# Binding a WXG100 protein along its helices and loop

A tryptophan sits in the loop between two helices of our target, a WXG100 family type VII secretion target from Jiangellaceae. The site around it includes a hydrophobic stretch of both helices and an acidic edge. We compare mutants of a 90-residue, three-helix minibinder, each against the parent sequence, meaning the best design so far. All structures and binding outcomes here are computed, and none is measured.

Target sequence: MPIPFVQECNESMSIVSGAATDIEEAIQAVRNLVGAETWTGPKATAWETDFDGFATDATNSLGTPLDEAMQTARSNAARWQAESANPGPN

Starting binder: QRVLYALLVLLSIYAEIKYLLRRQGAAGASEEELDRMARRAKRRIIRAMREEGGPDSHVNEEAVDRFVRRMVRETVASVAAELEEEYRRN

The predicted pose of the binder on its target:
């Protein structure tokens, strides 16, 4: 009887995808907040510049690198599940 | 580091709202609970802006309030749509 690694991986990847979406939405919320002339001054402007760089880096990390990591996890889960169904064939 | 504080404040507010709504169902959050969330979020955002911007900055509290109440309303709608779709699939 195989261990359900694929099902467990899919459930985990769904959580990861939800978290990534939440992070991107939060980043956009901050962009909208500071872009609405809510906060002005020289330190506020400097913060906005630093935030824009951080937000760009975070968004990039949540794109292709995260997608590749999730694909690797799915591939491993599929292999482990197949191995659990066939422990030591000749 | 300055970017992380303000981002963490907004991320925590966003996560708190989504967590409570998912736990209770979208119809479970009362208008009073949503107003309390908005007021808490507003206070935390203004405090973070003042701490980061210092005495030479200006915070438009009315604009922050409008932003927060819109964010809460939009988050409620987004969570409600997610839960409805998930419910129909099951």
């Amino acid at each position: 009887m195989p261990i359900p690694f694929v099902q467990e991986c899919n459930e985990s990847m769904s959580i990861v995808s939800g978290a990534a979406t939440d992070i991107e939405e939060a980043i956009q919320a901050v962009r909208n907040l500071v872009g609405a002339e809510t906060w002005t001054g020289p330190k506020a402007t400097a913060w906005e510049t630093d935030f824009d760089g951080f937000a760009t880096d975070a968004t990039n990390s949540l794109g292709t690198p995260l997608d590749e990591a999730m694909q690797t996890a799915r591939s491993n889960a599929a292999r482990w599940q197949a191995e659990s169904a066939n422990p030591g064939p000749n | 580091q300055r970017v992380l504080y303000a981002l963490l404040v907004l991320l925590s507010i966003y996560a708190e709202i989504k967590y409570l709504l998912r736990r209770q169902g979208a119809a479970g959050a009362s208008e009073e609970e949503l107003d309390r969330m908005a007021r808490r979020a507003k206070r935390r955002i203004i405090r973070a802006m003042r701490e980061e911007g210092g005495p030479d900055s200006h915070v438009n509290e009315e604009a922050v309030d409008r932003f927060v109440r819109r964010m809460v309303r939009e988050t409620v709608a987004s969570v409600a749509a997610e839960l409805e779709e998930e419910y129909r699939r099951n």

## The binder's N-terminus and connecting loop

The first mutant combines Val3→Ile and Ala38→Thr. Binder Val3 rests against target Asp50 and Phe51, while Ala38 has no lasting contact. Predicted binding strength seems level with the parent sequence, which we keep. Ile3 also reaches target Trp47 and Phe54, so touching more residues need not bring a benefit.

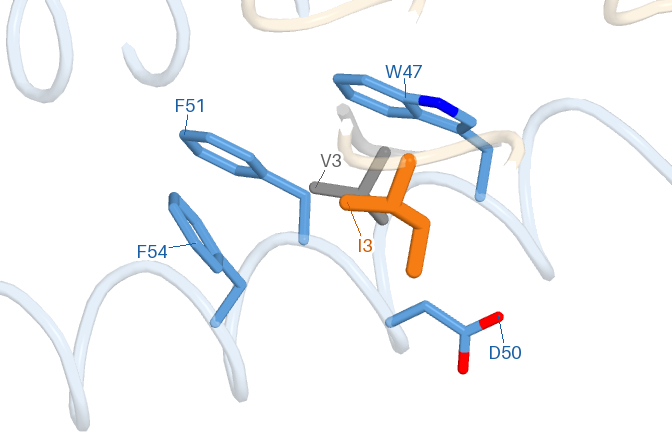
Val3→Ile beside target Trp47, Asp50, Phe51 and Phe54, with the old side chain gray, the new one orange and target residues blue. Dashes in these pictures mark polar contacts in a single prediction; the description keeps to bonds found in a majority of the models.

Next come His58→Glu and Met71→Leu. Binder His58 forms a backbone-to-backbone hydrogen bond with target Thr40, and Met71 has no regular partner. The pair probably leaves modelled binding just as tight, and is not adopted. Glu58 keeps the bond, plausibly because it requires no particular side chain. Leu71 grazes target Ala29, and neighboring loop contacts rearrange.

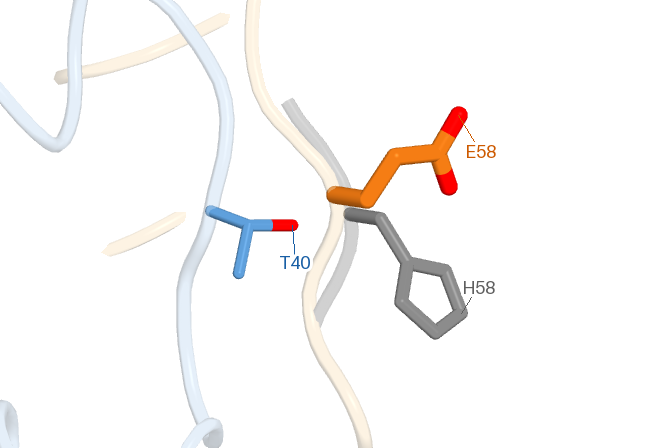
His58→Glu beside target Thr40.

Gly54→Ser and Asn60→Asp both alter the binder's connecting loop. Gly54 makes no steady contact, whereas Asn60 lies against target Thr38 and pairs with its backbone. The model expects greatly diminished binding, so both are dropped. No reliable bound structure emerges. The loop may need glycine's flexibility or dislike a negative charge near target Glu37, but we cannot separate the changes.

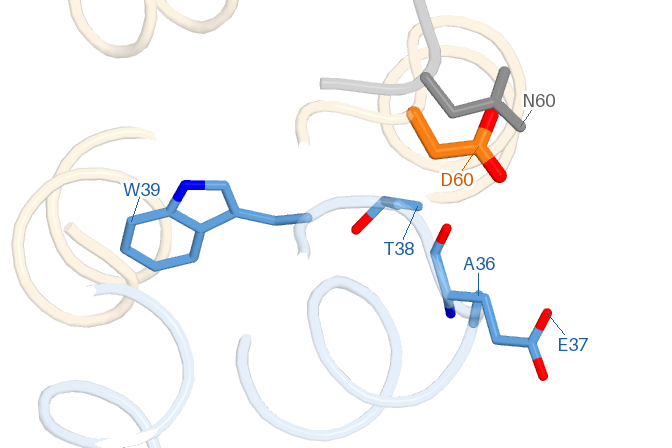
Asn60→Asp, laid onto the parent sequence's pose, near target Glu37, Thr38 and Trp39.

## Both ends of the first helix

Consider Arg2→Ser with Tyr14→Lys. Binder Arg2 forms a salt bridge with target Asp50, and Tyr14 touches and hydrogen-bonds to target Glu25. The predicted binding call is a gain, and this mutant becomes the parent sequence.

Ser2 hydrogen-bonds to target Trp47, while Lys14 forms salt bridges with target Asp22 and Glu25. Binder Leu7 gains target Ala26 and Ile27, and binder Leu10 gains target Ala29. A positive charge plausibly suits the acidic edge, although neither change is tested alone.

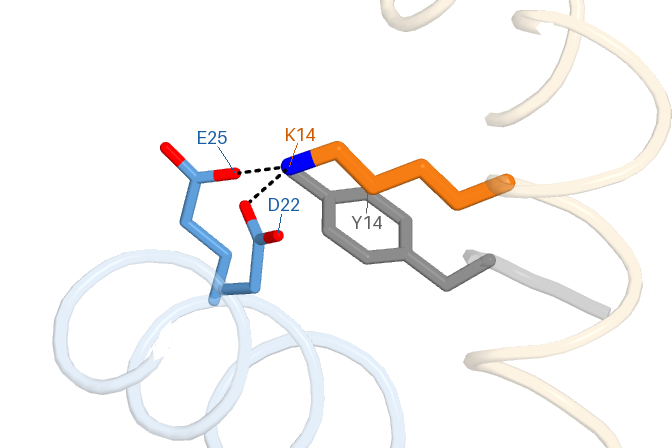
Tyr14→Lys beside target Asp22 and Glu25.

Gln1→Met and Glu16→Ile replace two binder residues with no persistent target contact. Predicted binding strength seems lower than for the parent sequence, which stands. Met1 settles against target Trp47, and the hydrogen bond from binder Ser2 disappears. That exchange may be unfavorable, or Ile16 may affect the binder's own fold.

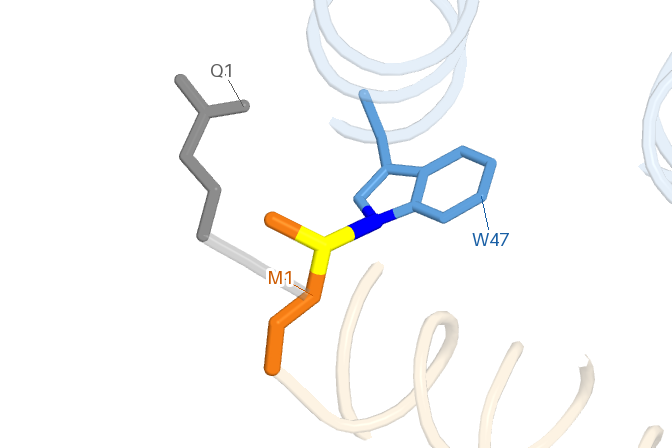
Gln1→Met near target Trp47, with the old binder laid onto the new pose.

## Around the target's loop

Met49→Leu alters a residue in the binder's second helix that touches target Leu33 and Trp39 and makes a backbone hydrogen bond to the latter. It probably leaves the modelled binder holding less tightly, so methionine stays. Leu49 keeps both interactions with Trp39 but misses Leu33. Binder Val64 also loses its packing, and Lys14 its bridge to target Asp22. Methionine's longer, unbranched chain may be better at spanning Leu33 and Trp39.

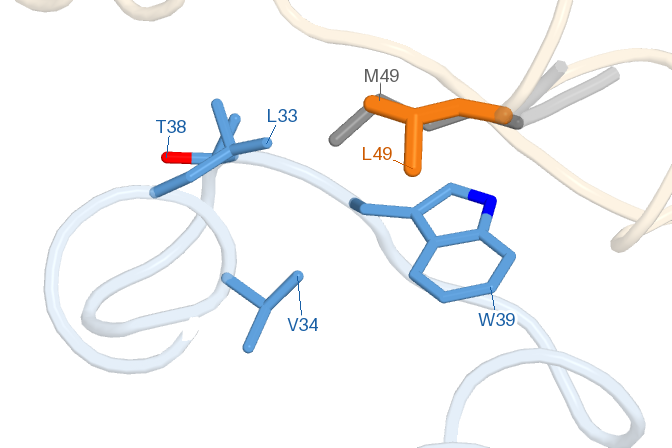
Met49→Leu among target Leu33, Val34, Thr38 and Trp39.

Val64→Ser, in the binder's third helix, replaces a side chain nestled against target Leu33 and Thr38. Given this change, the model expects diminished binding, and valine is retained. Ser64 only brushes those residues, suggesting that a small polar group cannot fill the space as valine does.

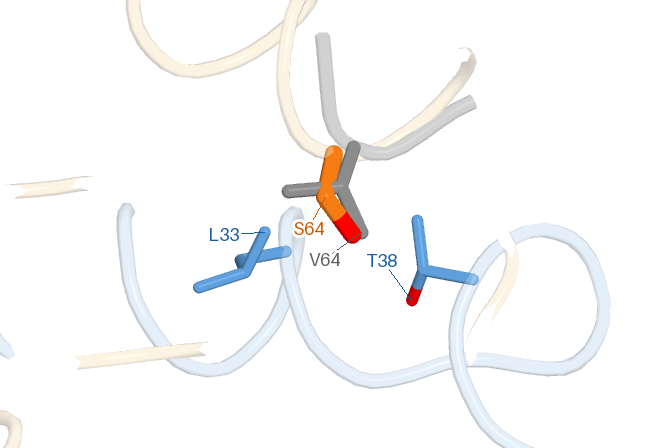
Val64→Ser beside target Leu33 and Thr38.

Asp56→Leu changes a binder loop residue that leans on target Pro42. The computed call is a large loss of binding, and we keep aspartate. The mutant cannot be placed on the target with confidence, so contacts offer no explanation. Aspartate often stabilizes turns, and leucine may disturb this loop's shape.

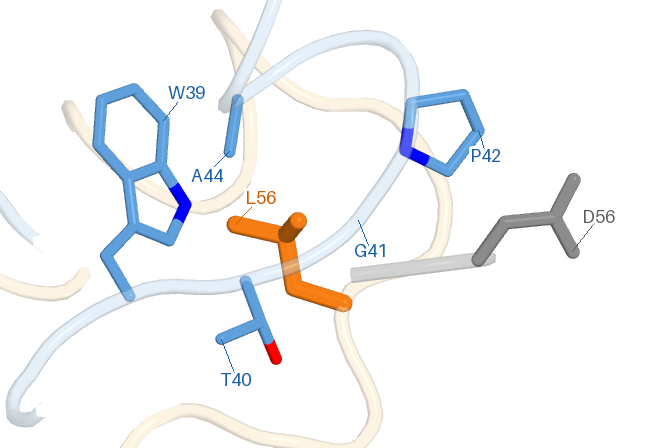
Asp56→Leu, laid onto the parent sequence's pose, near target Thr40, Gly41 and Pro42.

## The first helix's hydrophobic face

Leu10→Met replaces a binder side chain lying on target Ala29 and Val30. Predicted binding strength seems higher than for the parent sequence, and the change is carried forward. Met10 keeps both partners and adds target Ala26 and Leu33. Its flexible chain probably follows the shallow surface left by the small alanines.

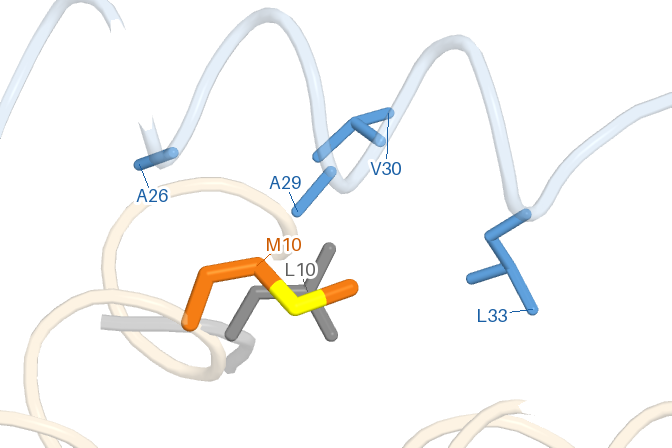
Leu10→Met against target Ala26, Ala29, Val30 and Leu33.

One turn away in the binder is Ala6→Leu, where alanine touches target Val30 and Trp47. This probably leaves the modelled binder holding more tightly, and it joins the parent sequence. Leu6 retains those contacts and reaches target Leu33, which Met10 gives up. The larger side chain appears to fill spare hydrophobic space.

Elsewhere, binder Val3, Leu4 and Lys14 gain packing on target Asp50, Phe54 and Glu25, respectively. Binder Ser2 loses its hydrogen bond and Lys14 its bridge to target Asp22, so neither interaction looks essential.

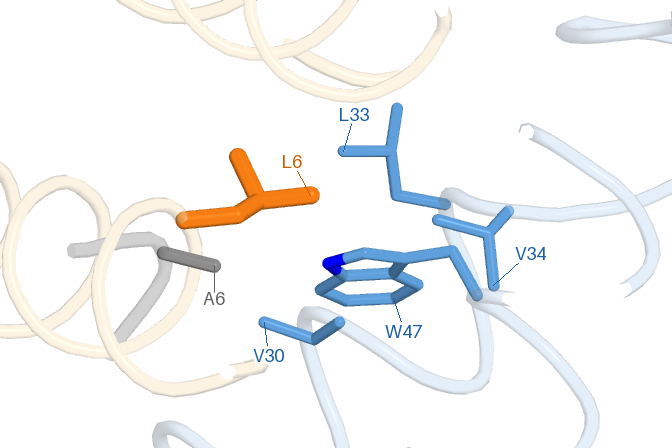
Ala6→Leu among target Val30, Leu33, Val34 and Trp47.

## The target's tryptophans and their surroundings

Val68→Ala trims a binder residue with no consistent target partner. The model expects unaltered binding, and the parent sequence stays. Ala68 is likewise out of contact. Nearby Val64 loses its packing on target Leu33 and Thr38 at no evident cost, so lost contacts alone may not explain the Ser64 result.

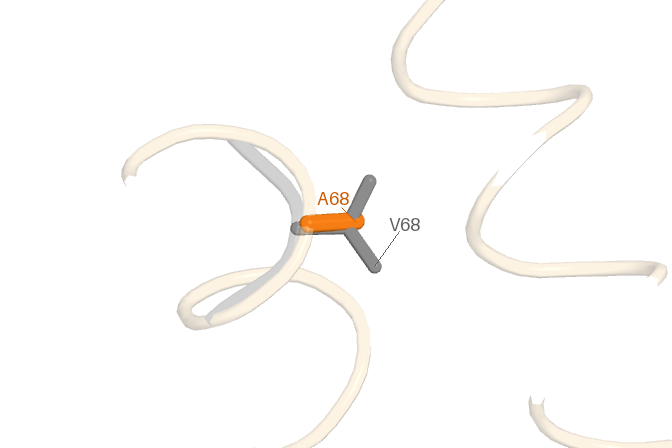
Val68→Ala, with no target residue close enough to draw.

Met49→Arg returns to the binder methionine, which now touches target Leu33, Thr38 and Trp39. The predicted binding call is a loss, and the change is set aside. Arg49 holds Trp39 and reaches target Trp47, but leaves Leu33 and Thr38. Among other shifts, binder Leu6 also loses Leu33. Arginine has length, but its charged tip probably suits this nonpolar patch poorly.

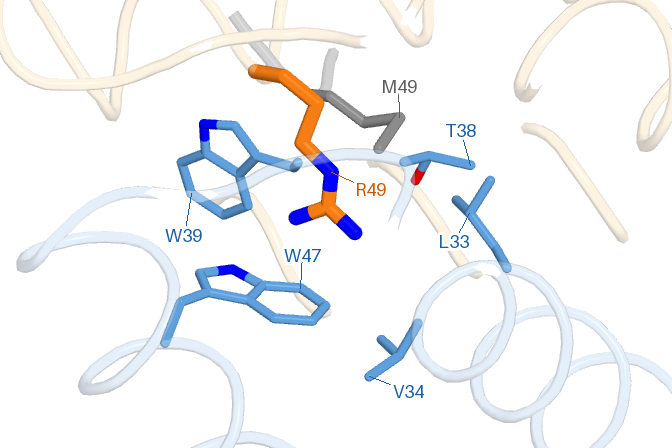
Met49→Arg among target Leu33, Thr38, Trp39 and Trp47.

Now take Ser57→Asp with Val79→Pro. Binder Ser57 skims target Trp39, Thr40, Gly41 and Ala44, while Val79 makes no stable contact. Predicted binding strength seems level with the parent sequence, so neither is kept. Asp57 fits closely against the target loop, hydrogen-bonding to Trp39 and the backbone of Lys43 and Ala44. However, binder Met49 loses its bond to Trp39, and Asn60 its bond to target Glu37. These effects may cancel, or proline in a helix may offset a benefit.

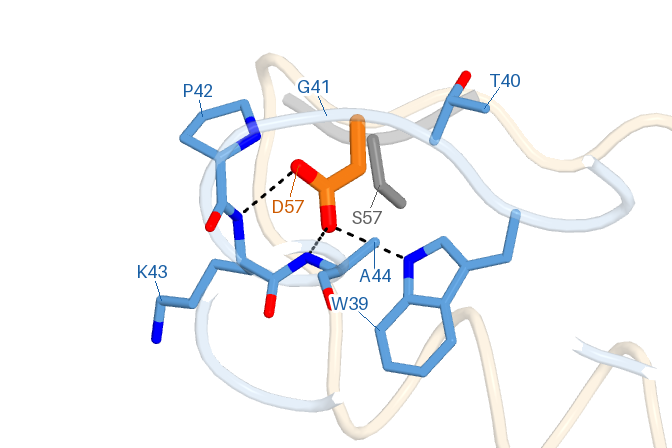
Ser57→Asp beside the target stretch from Trp39 to Ala44.

Another mutant pairs Met49→Leu with Gly53→Phe. Binder Met49 spans target Leu33, Thr38 and Trp39, and Gly53 lightly touches target Trp39, Lys43 and Ala44. The pair probably leaves modelled binding weaker, and is not adopted. Phe53 lies against both target tryptophans, but Leu49 keeps only Leu33, and binder Glu52 loses Trp39. Again leucine fails to span the patch, although phenylalanine's own effect is not isolated.

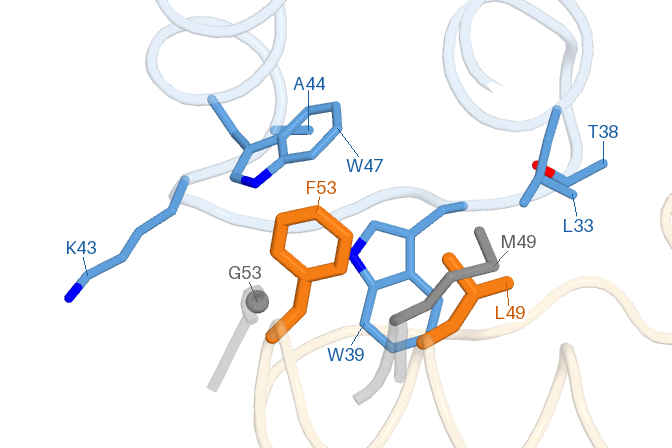
Met49→Leu and Gly53→Phe near target Leu33, Trp39, Ala44 and Trp47.

Phe67→Tyr adds a hydroxyl to a binder ring resting on target Ala29, Asn32 and Leu33. The model expects unaltered binding, and phenylalanine remains. Tyr67 preserves the packing and hydrogen-bonds to the Ala29 backbone. That bond may only repay the cost of taking the hydroxyl out of water.

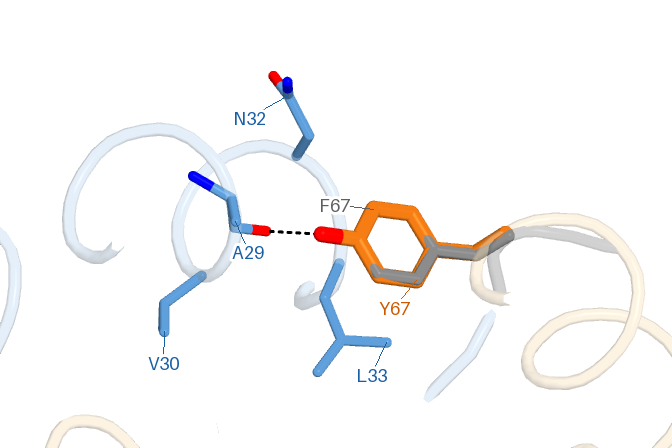
Phe67→Tyr beside target Ala29, Val30, Asn32 and Leu33.

Leu6→Trp and Ser57→Tyr introduce two aromatic rings. Binder Leu6 contacts target Val30, Leu33 and Trp47, while Ser57 skims the target loop. The computed call is a large loss of binding, and the parent sequence stands. Trp6 loses Val30, and Tyr57 meets target Gly41 and Lys43. Binder Met49 loses its backbone hydrogen bond, and Val64 its contact with Leu33. Either ring, or both, may be too bulky.

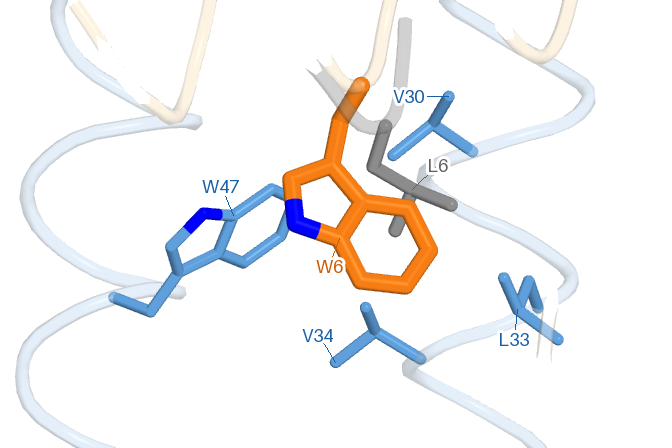
Leu6→Trp among target Val30, Leu33, Val34 and Trp47.

## The interface as a whole

The best design in the series carries Arg2→Ser, Ala6→Leu, Leu10→Met and Tyr14→Lys. It is predicted to bind far better than the starting binder, with a confidently modelled interface.

Final binder: QSVLYLLLVMLSIKAEIKYLLRRQGAAGASEEELDRMARRAKRRIIRAMREEGGPDSHVNEEAVDRFVRRMVRETVASVAAELEEEYRRN

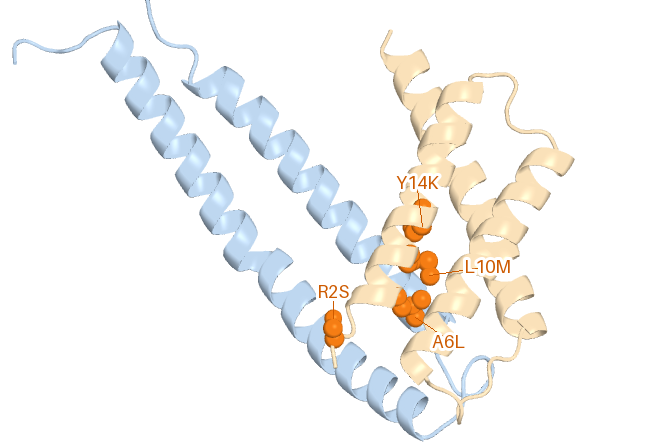
The final complex, with the target pale blue, the binder pale orange and side chains that differ from the start as orange spheres.

The predictions favor a hydrophobic face at binder positions 3, 4, 6, 7, 10 and 11, covering the target's helices. Leucine does better than alanine at 6, and methionine better than leucine at 10. Lysines at 14 and 18 face the acidic edge formed by target Asp22 and Glu25, although Lys14's benefit is seen only together with Ser2.

Around target Leu33 and Trp39, the model favors binder Met49 to span both, a nonpolar Val64, and either phenylalanine or tyrosine at 67. Binder positions 58 and 60 pair with the target loop's backbone, and the predictions support keeping Asp56 and the combination of Gly54 and Asn60. They disfavor leucine or arginine at 49, serine at 64, leucine at 56, Met1 combined with Ile16, and bulky rings placed together at 6 and 57.